Substitutions in a nanobody against a Sel1 repeat family protein

Target, a Sel1 repeat family protein: MSDNYDEGKAAYDARDYETAFTILKPLAEQGHAEAQYNLGIMYEFGQGIEQDSKEAAKWFYMAAEQGFVKAQYNLGAMYGNGEGVEKDSKEAAQWILMAAEQRHTDAQYKLGLIYGLCEDL

Starting nanobody and first template, numbered sequentially along the chain: QVQLQESGGGLVQAGGSLRLSCAASGSDFIIEEVTWYRQAPGKQREWVATMFLFGLTFYASSVEGRFTLSRDNAKNTVYLQMNSLKPEDTAVYYCNLDIFNTNYWGQGTQVTVSS

The two are predicted to dock like this:
């Protein structure tokens, strides 16, 4: 798993996005969270595949469910903006809070303020 | 190979402004996360601000409302606009860029705010 993932990353680093996508997609389909996150990036920015924010959000969602922090932040931001998904401030706050609890004390404080101020229930 | 260049530091009087830049030279990769830290003499390095993709930004309470992160995708450069500077903001400021699950650190830029 890590060897095959490393091949995909090396292709991406060499700007061979078609090869990177070809290697990373099966890993992402098998549940590899970092590969799922990377497919999300590639779909969002059209690297090796036609740009598609809806597809990007789907892959970020799968990685976010597995606890991948960067995917949780990105998915939360996408819900907050309505990028690739219907705008949903409650969903945004939930994903961002989960990510912040794993990573940054100051980010958790800031998210508490955003959650309390921007929530429309 | 990605190389980080930080710039924009210097000496400024209290109440003034500076704009720090952090650029990934030799790269056209996607900058997925930017974090600024600062370290004053004799203090631990402290978190200042973070920008993720899609406009999501967070700031330390000590700089909220005074500092603003932004980015210029055409130049692959991120900025920290620092307004209403206080002597307490005096520190070496460090940029960290996350590019495709790899973190790159700058060497730091000095900001000195005189009273």
């Amino acid at each position: 798993m890590s060897d095959n993932y490393d091949e995909g990353k090396a292709a991406y680093d060499a700007r061979d996005y078609e090869t990177a996508f070809t290697i990373l997609k099966p890993l992402a389909e098998q549940g590899h969270a970092e590969a799922q996150y990377n497919l999300g990036i590639m779909y969002e920015f059209g690297q090796g595949i036609e740009q598609d924010s809806k597809e990007a959000a789907k892959w970020f969602y799968m990685a976010a469910e597995q606890g991948f922090v960067k995917a949780q932040y990105n998915l939360g931001a996408m819900y907050g903006n309505g990028e690739g998904v219907e705008k949903d401030s409650k969903e945004a706050a939930q994903w961002i809070l989960m990510a912040a609890e794993q990573r940054h004390t100051d980010a958790q404080y800031k998210l508490g303020l955003i959650y309390g101020l921007c929530e429309d229930l | 190979q990605v190389q980080l260049q930080e710039s924009g530091g210097g000496l400024v009087q209290a109440g003034g402004s500076l704009r720090l830049s952090c650029a990934a030279s030799g790269s056209d990769f996607i900058i997925e996360e930017v974090t600024w830290y600062r370290q004053a003499p004799g203090k631990q390095r402290e978190w200042v601000a973070t920008m993720f993709l899609f406009g999501l930004t967070f700031y330390a309470s000590s700089v909220e409302g005074r500092f603003t992160l932004s980015r210029d995708n055409a130049k692959n450069t991120v900025y920290l606009q620092m307004n209403s500077l206080k002597p307490e903001d005096t520190a070496v400021y460090y940029c960290n860029l996350d590019i495709f699950n790899t973190n790159y650190w700058g060497q730091g830029t000095q900001v000195t705010v005189s009273s």

All structures and binding outcomes here were computed predictions, and none was checked by experiment.

1. F100Y changed a CDR3 phenylalanine that lay against target Lys9, Tyr12 and Asn38. The variant showed reduced predicted binding, and the starting design remained the template. Tyr100 kept only the Tyr12 contact, and binder Asn101 lost its hydrogen bond to target Tyr5. The added hydroxyl probably kept the ring from seating fully.

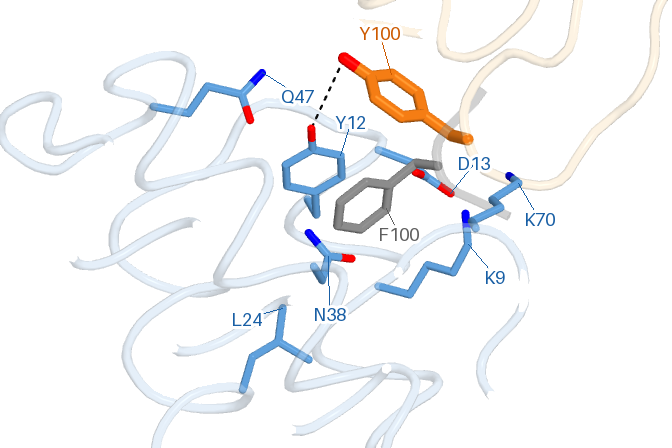
F100Y near target Lys9, Tyr12 and Asn38, with the old side chain gray, the new one orange and target residues blue. Dashes in these pictures mark polar contacts in a single prediction; some don't hold up in repeat predictions, and the text doesn't count them.

2. D28I, I30V and F54L came together. In CDR1, Asp28 grazed target Arg15 and Tyr17 while Ile30 touched Phe45; in CDR2, Phe54 sat among target Glu44, Phe60, Asn74, Ala77, Met78 and Glu83. Owing to these substitutions, the modelled complex weakened, and they were dropped. Ile28 made a backbone hydrogen bond to Arg15 and Val30 added target Ile41, but Leu54 kept only Glu44, Asn74 and Met78. Underfilling that pocket may have outweighed the gains.

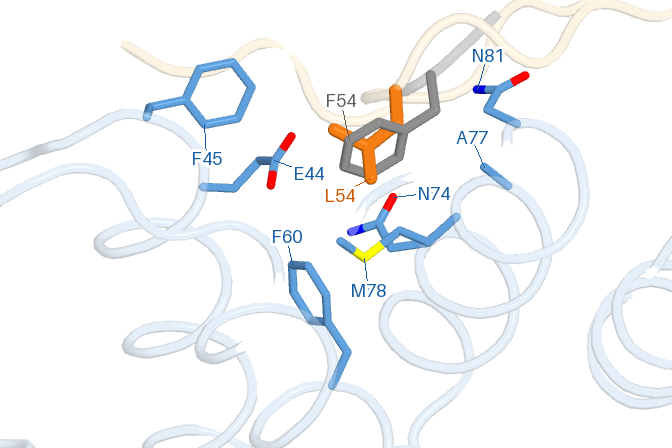
F54L among target Glu44, Phe60, Asn74 and Met78.

3. E32D shortened a CDR1 acid that hydrogen-bonded to target Tyr37, touched Ile41 and formed a salt bridge with Lys70. Against the template, this was predicted to give a better binder, and the candidate became the new template. Asp32 kept both polar links and packed against Lys70, while binder Ile30 took over the Ile41 contact. The shorter acid apparently fitted more snugly.

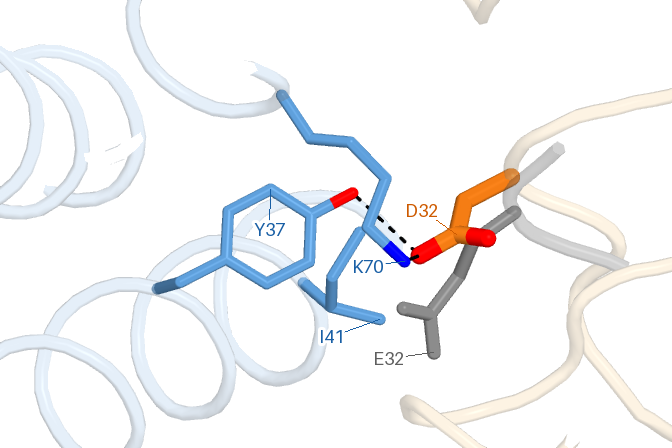
E32D beside target Tyr37, Ile41 and Lys70.

4. E33L and F52I replaced CDR1 Glu33, which touched target Lys70 and paired with Arg103, and CDR2 Phe52, which rested on target Tyr73 and Arg103. Following these substitutions, the nanobody was expected to bind far less tightly, so the template stood. Leu33 had no steady partner, and Ile52 reached only Tyr73. Losing both Arg103 contacts at once may have mattered, though neither substitution was isolated.

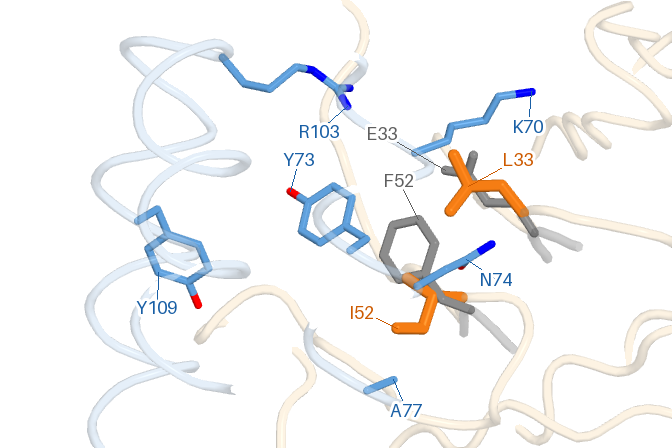
F52I and E33L near target Lys70, Tyr73 and Arg103.

5. I30E and F100Y altered binder Ile30, which lay on target Ile41 and Phe45, and binder Phe100, now surrounded by target Lys9, Tyr12, Leu24, Asn38, Ile41 and Met42. The variant showed greatly reduced predicted binding and was discarded. It could not be placed reliably on the target. F100Y had already been unfavorable alone, and a charge facing a hydrophobic patch plausibly added to the cost.

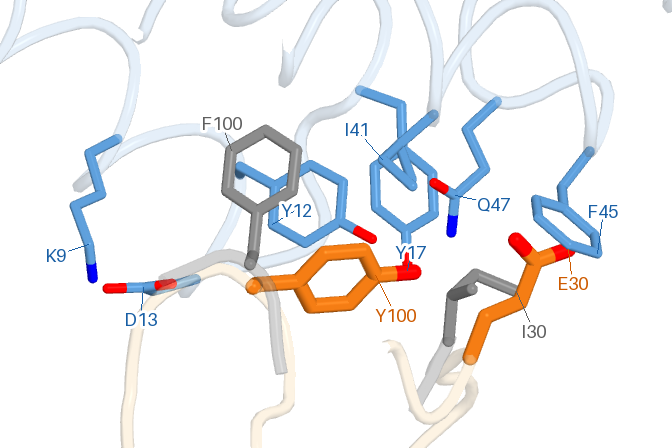
F100Y and I30E laid onto the earlier design's pose, near target Tyr12, Ile41 and Phe45.

6. D28Y and F54T changed binder Asp28, which had a backbone hydrogen bond to target Tyr17, and binder Phe54, in the pocket around target Phe60 and Met78. With this pair, the computed complex weakened sharply, and neither was kept. Tyr28 only brushed target Arg15, and Thr54 touched only target Ala77. As with leucine, a smaller side chain at 54 probably left the pocket partly empty.

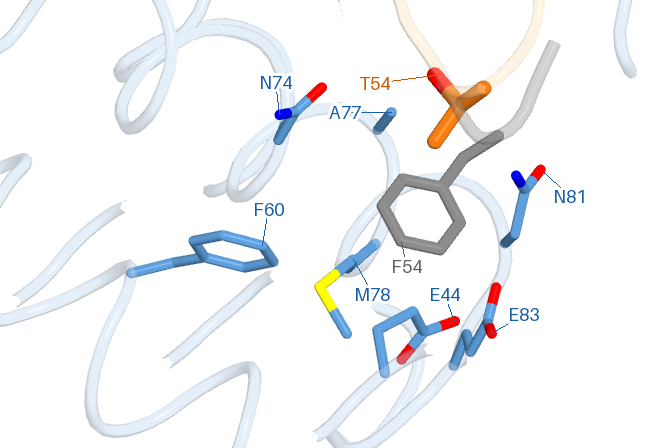
F54T among target Glu44, Phe60, Ala77 and Met78.

7. D32L and Y59S removed the binder acid that engaged target Tyr37 and Lys70, along with a CDR2 tyrosine that had no steady target contact. The candidate was predicted to be a much poorer binder than the template, which was retained. Leu32 touched only target Ile41, and Ser59 found no partner. The likeliest cause was the loss of a hydrogen bond and a salt bridge that leucine's side chain cannot make.

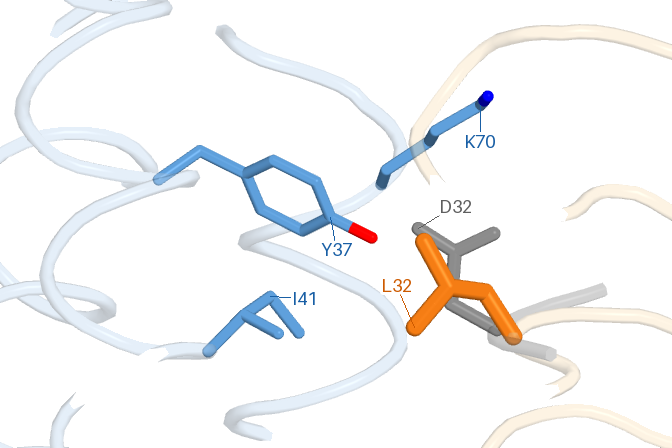
D32L beside target Tyr37, Ile41 and Lys70.

8. L56R, F58Y and F100L spanned two loops. CDR2 Leu56 touched target Tyr73 and Ile96, binder Phe58 shared Tyr73, and CDR3 Phe100 filled the site beside target Tyr12. After these substitutions, far looser binding was expected, and the template was unchanged. No dependable binding pose emerged, so contacts could not explain the result. A charge on a nonpolar surface and the loss of the ring at 100 were both plausible causes.

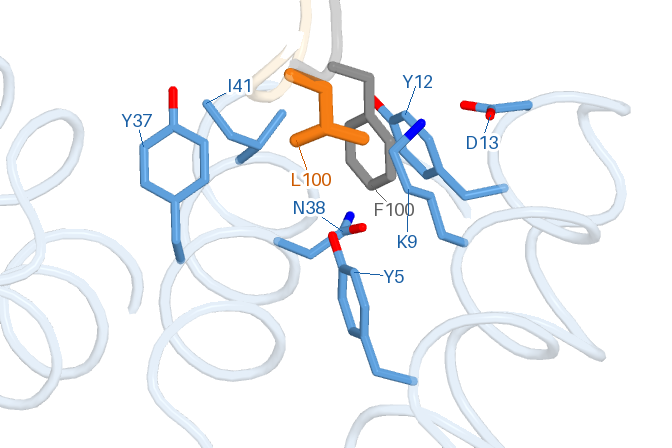
F100L near target Lys9, Tyr12, Asn38 and Ile41.

9. F100G removed the CDR3 side chain that reached target Lys9, Tyr12, Leu24, Asn38, Ile41 and Met42. The variant showed a large fall in predicted binding and was set aside. Gly100 offered just a backbone hydrogen bond to Lys9, and binder Trp47, Phe54 and Leu56 also lost contacts. This single substitution suggested that the ring anchored the interface, although glycine's flexibility may have contributed too.

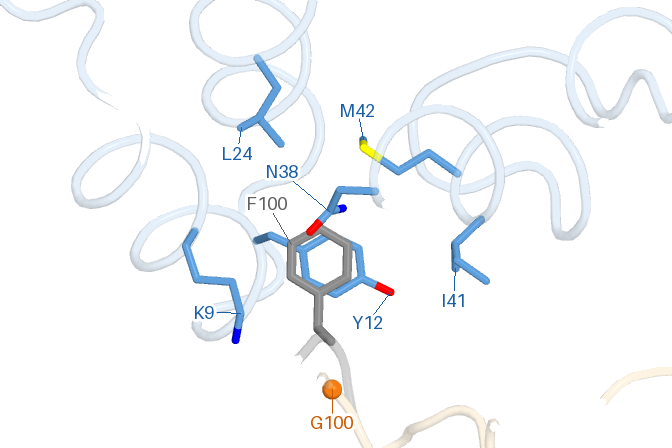
F100G among target Tyr12, Leu24, Ile41 and Met42.

10. F52Y, F54Y and I99V were combined. Binder Phe52 lay on target Tyr73 and Arg103, binder Phe54 occupied the pocket by target Glu44, and CDR3 Ile99 had no steady contact. Owing to these substitutions, the modelled complex strengthened, and all three entered the template. Tyr54 hydrogen-bonded to Glu44 while keeping most of the ring's packing, Tyr52 lay against target Lys70 and Tyr73, and Val99 remained without a partner. A hydroxyl meeting an acid was an attractive explanation, but no substitution could be credited alone.

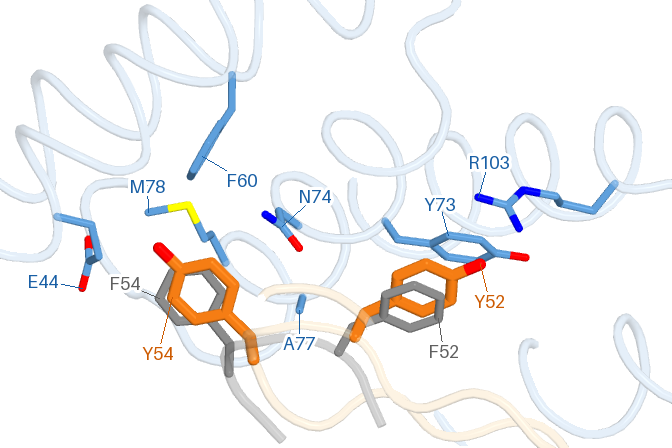
F54Y and F52Y near target Glu44, Phe60, Tyr73 and Arg103.

11. D32M put a flexible, uncharged side chain in place of the aspartate bound to target Tyr37 and Lys70. Against the template, it was predicted to leave a far poorer binder and was not kept. Met32 touched only target Ile41, which binder Ile30 no longer reached. Together with the leucine and glutamate results, this pointed to a preference for a short acid.

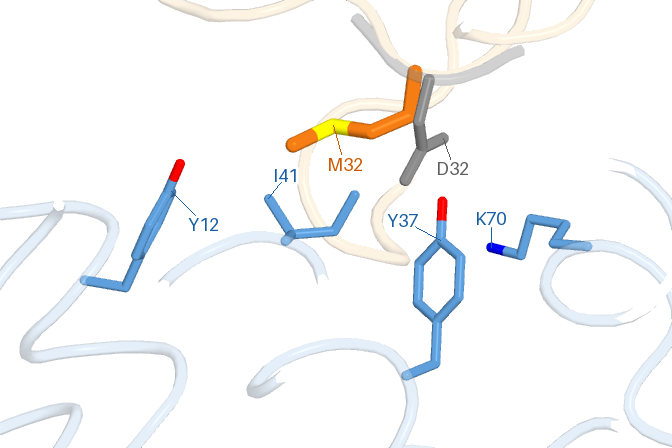
D32M near target Tyr12, Tyr37, Ile41 and Lys70.

12. V34A trimmed a CDR1 valine with no steady target contact. Following this substitution, the nanobody was expected to bind about as tightly as the template, which kept Val34. Ala34 made no steady contact either, so the position probably contributed little to the interface directly.

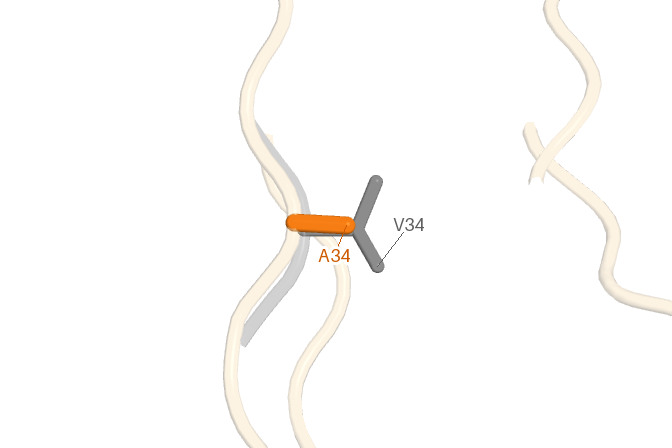
V34A, with no target residue close enough to be drawn.

13. Y52F, L53N and T57V all fell in CDR2, where Tyr52 touched target Lys70 and Tyr73, Leu53 touched target Phe45 and Asn74, and Thr57 had no steady partner. The variant showed much weaker predicted binding and was dropped. Phe52 kept only Tyr73, Asn53 merely skimmed the surface, and Val57 stayed unengaged. A polar amide was probably a poor replacement for leucine against Phe45, though the reversion at 52 may have shared the cost.

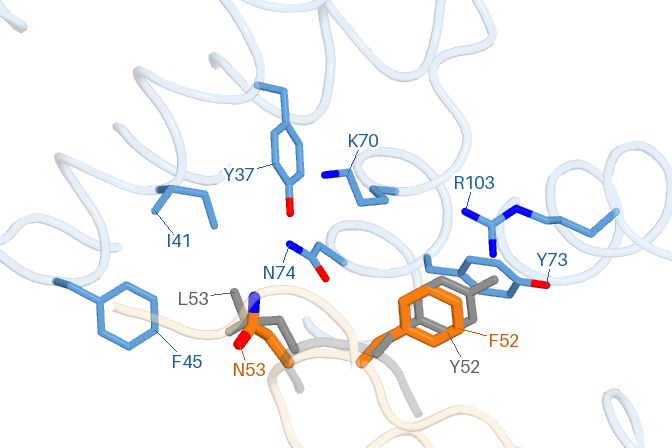
Y52F and L53N near target Phe45, Lys70, Tyr73 and Asn74.

14. F100G and N101G stripped CDR3 of the ring beside target Tyr12 and of an asparagine hydrogen-bonded to target Tyr5, Lys9, Glu34, Asn38 and Lys70. With both gone, the computed complex weakened greatly, and the template stood. The pose shifted, leaving Gly100 with a backbone hydrogen bond to Lys9 and Gly101 hardly in contact. The loop had apparently lost both its packing and the polar network that oriented it.

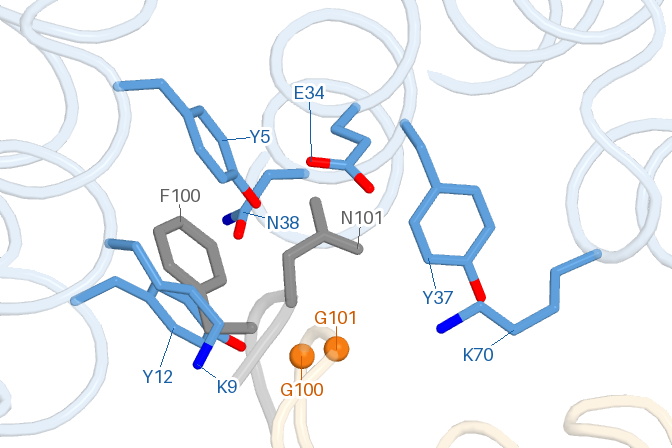
F100G and N101G near target Tyr5, Lys9, Glu34, Asn38 and Lys70.

15. D98I replaced a CDR3 aspartate that formed a salt bridge with target Lys70. Relative to the template, the candidate was predicted to be a poorer binder and was discarded. Ile98 only grazed Lys70, and binder Asp32 lost its packing there. The lysine seemed to favor a second acid nearby, although removing this one cost less than removing Asp32.

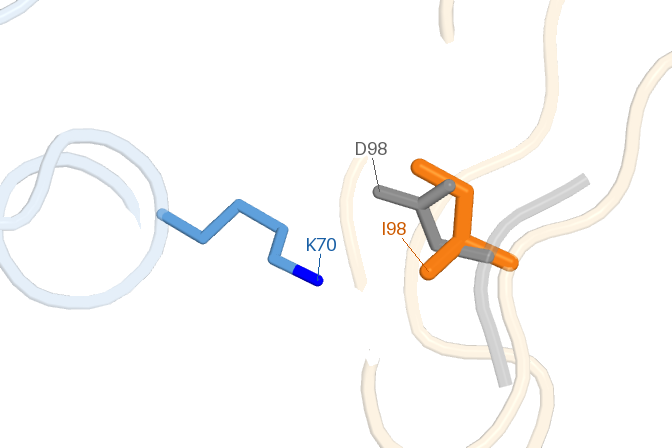
D98I beside target Lys70.

16. F29L and E33L changed CDR1, where Phe29 now had no steady contact and Glu33 touched target Lys70 and paired with Arg103. Following these substitutions, the nanobody was expected to bind more tightly, and both joined the template. Leu33 kept the Lys70 packing, Leu29 brushed target Arg15, and binder Ser27 gained a backbone hydrogen bond to Arg15 as binder Asp28 lost its salt bridge there. The Arg103 salt bridge thus appeared dispensable, and candidate 4 may have suffered from Ile52 or from that particular pairing. The contacts did not clearly explain the gain.

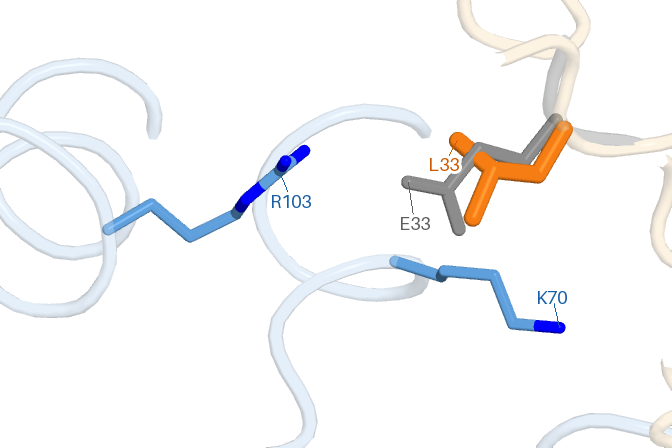
E33L near target Lys70 and Arg103.

17. Y52W enlarged the CDR2 ring that rested on target Lys70 and Tyr73. The variant showed sharply reduced predicted binding, so Tyr52 stayed. Trp52 kept both partners and added target Arg103, which left the decline unexplained by contacts. The bulkier indole may have fitted only with strain.

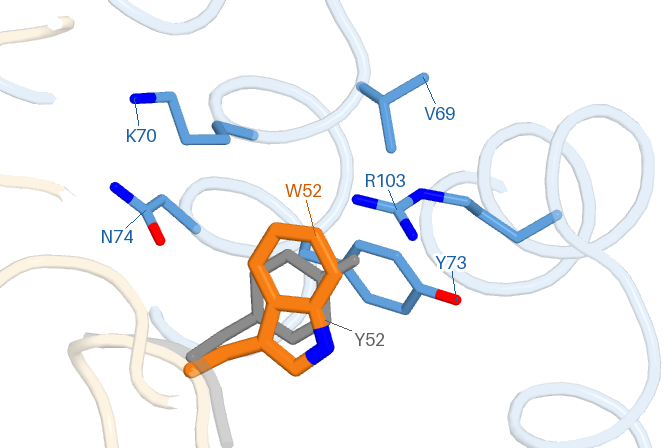
Y52W among target Val69, Lys70, Tyr73 and Arg103.

18. L33F, L56F and F58S changed binder Leu33, on target Lys70; binder Leu56, on target Tyr73, Ala77 and Ile96; and binder Phe58, on target Tyr73 and Leu113. Owing to this set, the modelled complex weakened greatly, and none was carried forward. Phe33 added Tyr73, Phe56 touched Ala77 and target Leu117, and Ser58 kept only Leu113. Binder Asp32 also lost its salt bridge. Redistributing bulk probably disturbed the fit around both Tyr73 and Lys70.

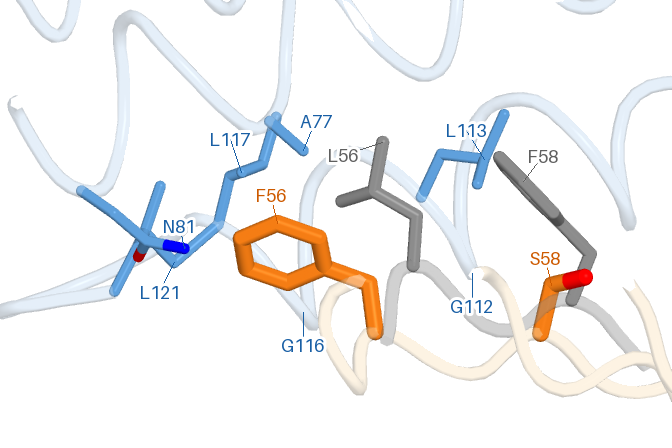
L56F and F58S near target Ala77, Leu113 and Leu117.

19. L53F, T57I and Y59N altered CDR2 Leu53, which touched target Phe45 and Asn74, and two loop residues without steady contacts. Against the template, they were predicted to leave a much poorer binder and were dropped. The pose shifted, Phe53 kept only Phe45, and Ile57 and Asn59 found no partners. The ring may have been too large for the site, though indirect effects of the other substitutions could not be excluded.

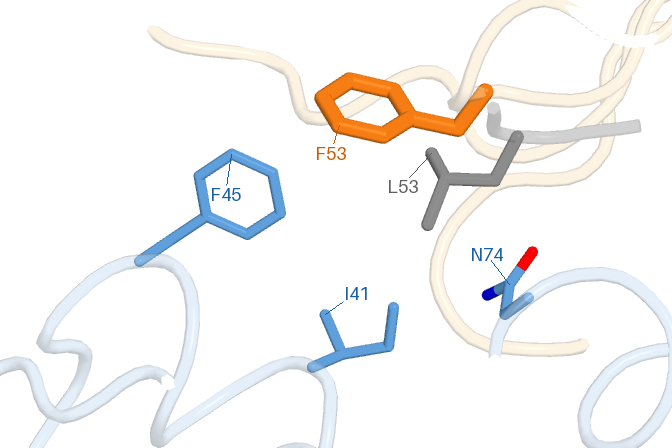
L53F beside target Ile41, Phe45 and Asn74.

The best design was candidate 16, carrying F29L, E32D, E33L, F52Y, F54Y and I99V. It was predicted to bind far better than the starting nanobody, with a confidently modelled interface.

Final sequence: QVQLQESGGGLVQAGGSLRLSCAASGSDLIIDLVTWYRQAPGKQREWVATMYLYGLTFYASSVEGRFTLSRDNAKNTVYLQMNSLKPEDTAVYYCNLDVFNTNYWGQGTQVTVSS

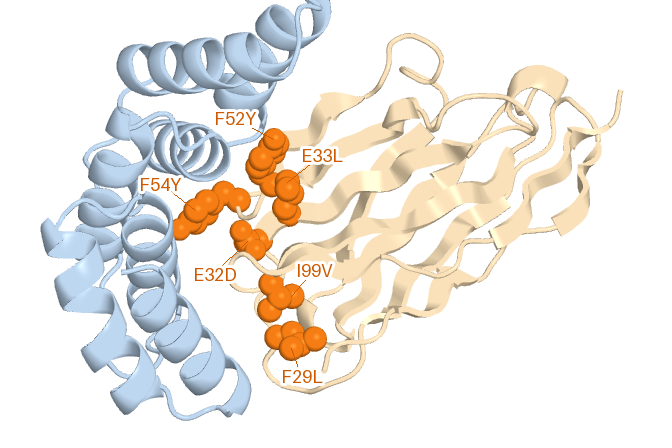
The final complex, with the target pale blue, the binder pale orange and side chains that differ from the start as orange spheres.

Overall, the predictions favored aromatic rings in two target pockets and acids around target Lys70. Binder position 100 did best as phenylalanine, against target Tyr12, Leu24 and Met42, with binder Asn101 supplying hydrogen bonds next to it. Position 54 favored a ring by target Phe60 and Met78, and tyrosine there also hydrogen-bonded to Glu44. Position 32 favored aspartate for target Tyr37 and Lys70, supported by binder Asp98. Around these, the best design used Tyr52, Leu56 and Phe58 to cover target Tyr73, and Ile30 and Leu53 to cover target Phe45. Position 33 accepted leucine in this setting.

The predictions disfavored adding a hydroxyl at 100 or removing its ring, nonpolar residues at 32 or 98, and tryptophan at 52. With less certainty, because they came only in combinations, they also disfavored smaller side chains at 52, 54 or 58, charges at 30 or 56, and polar or bulkier residues at 53.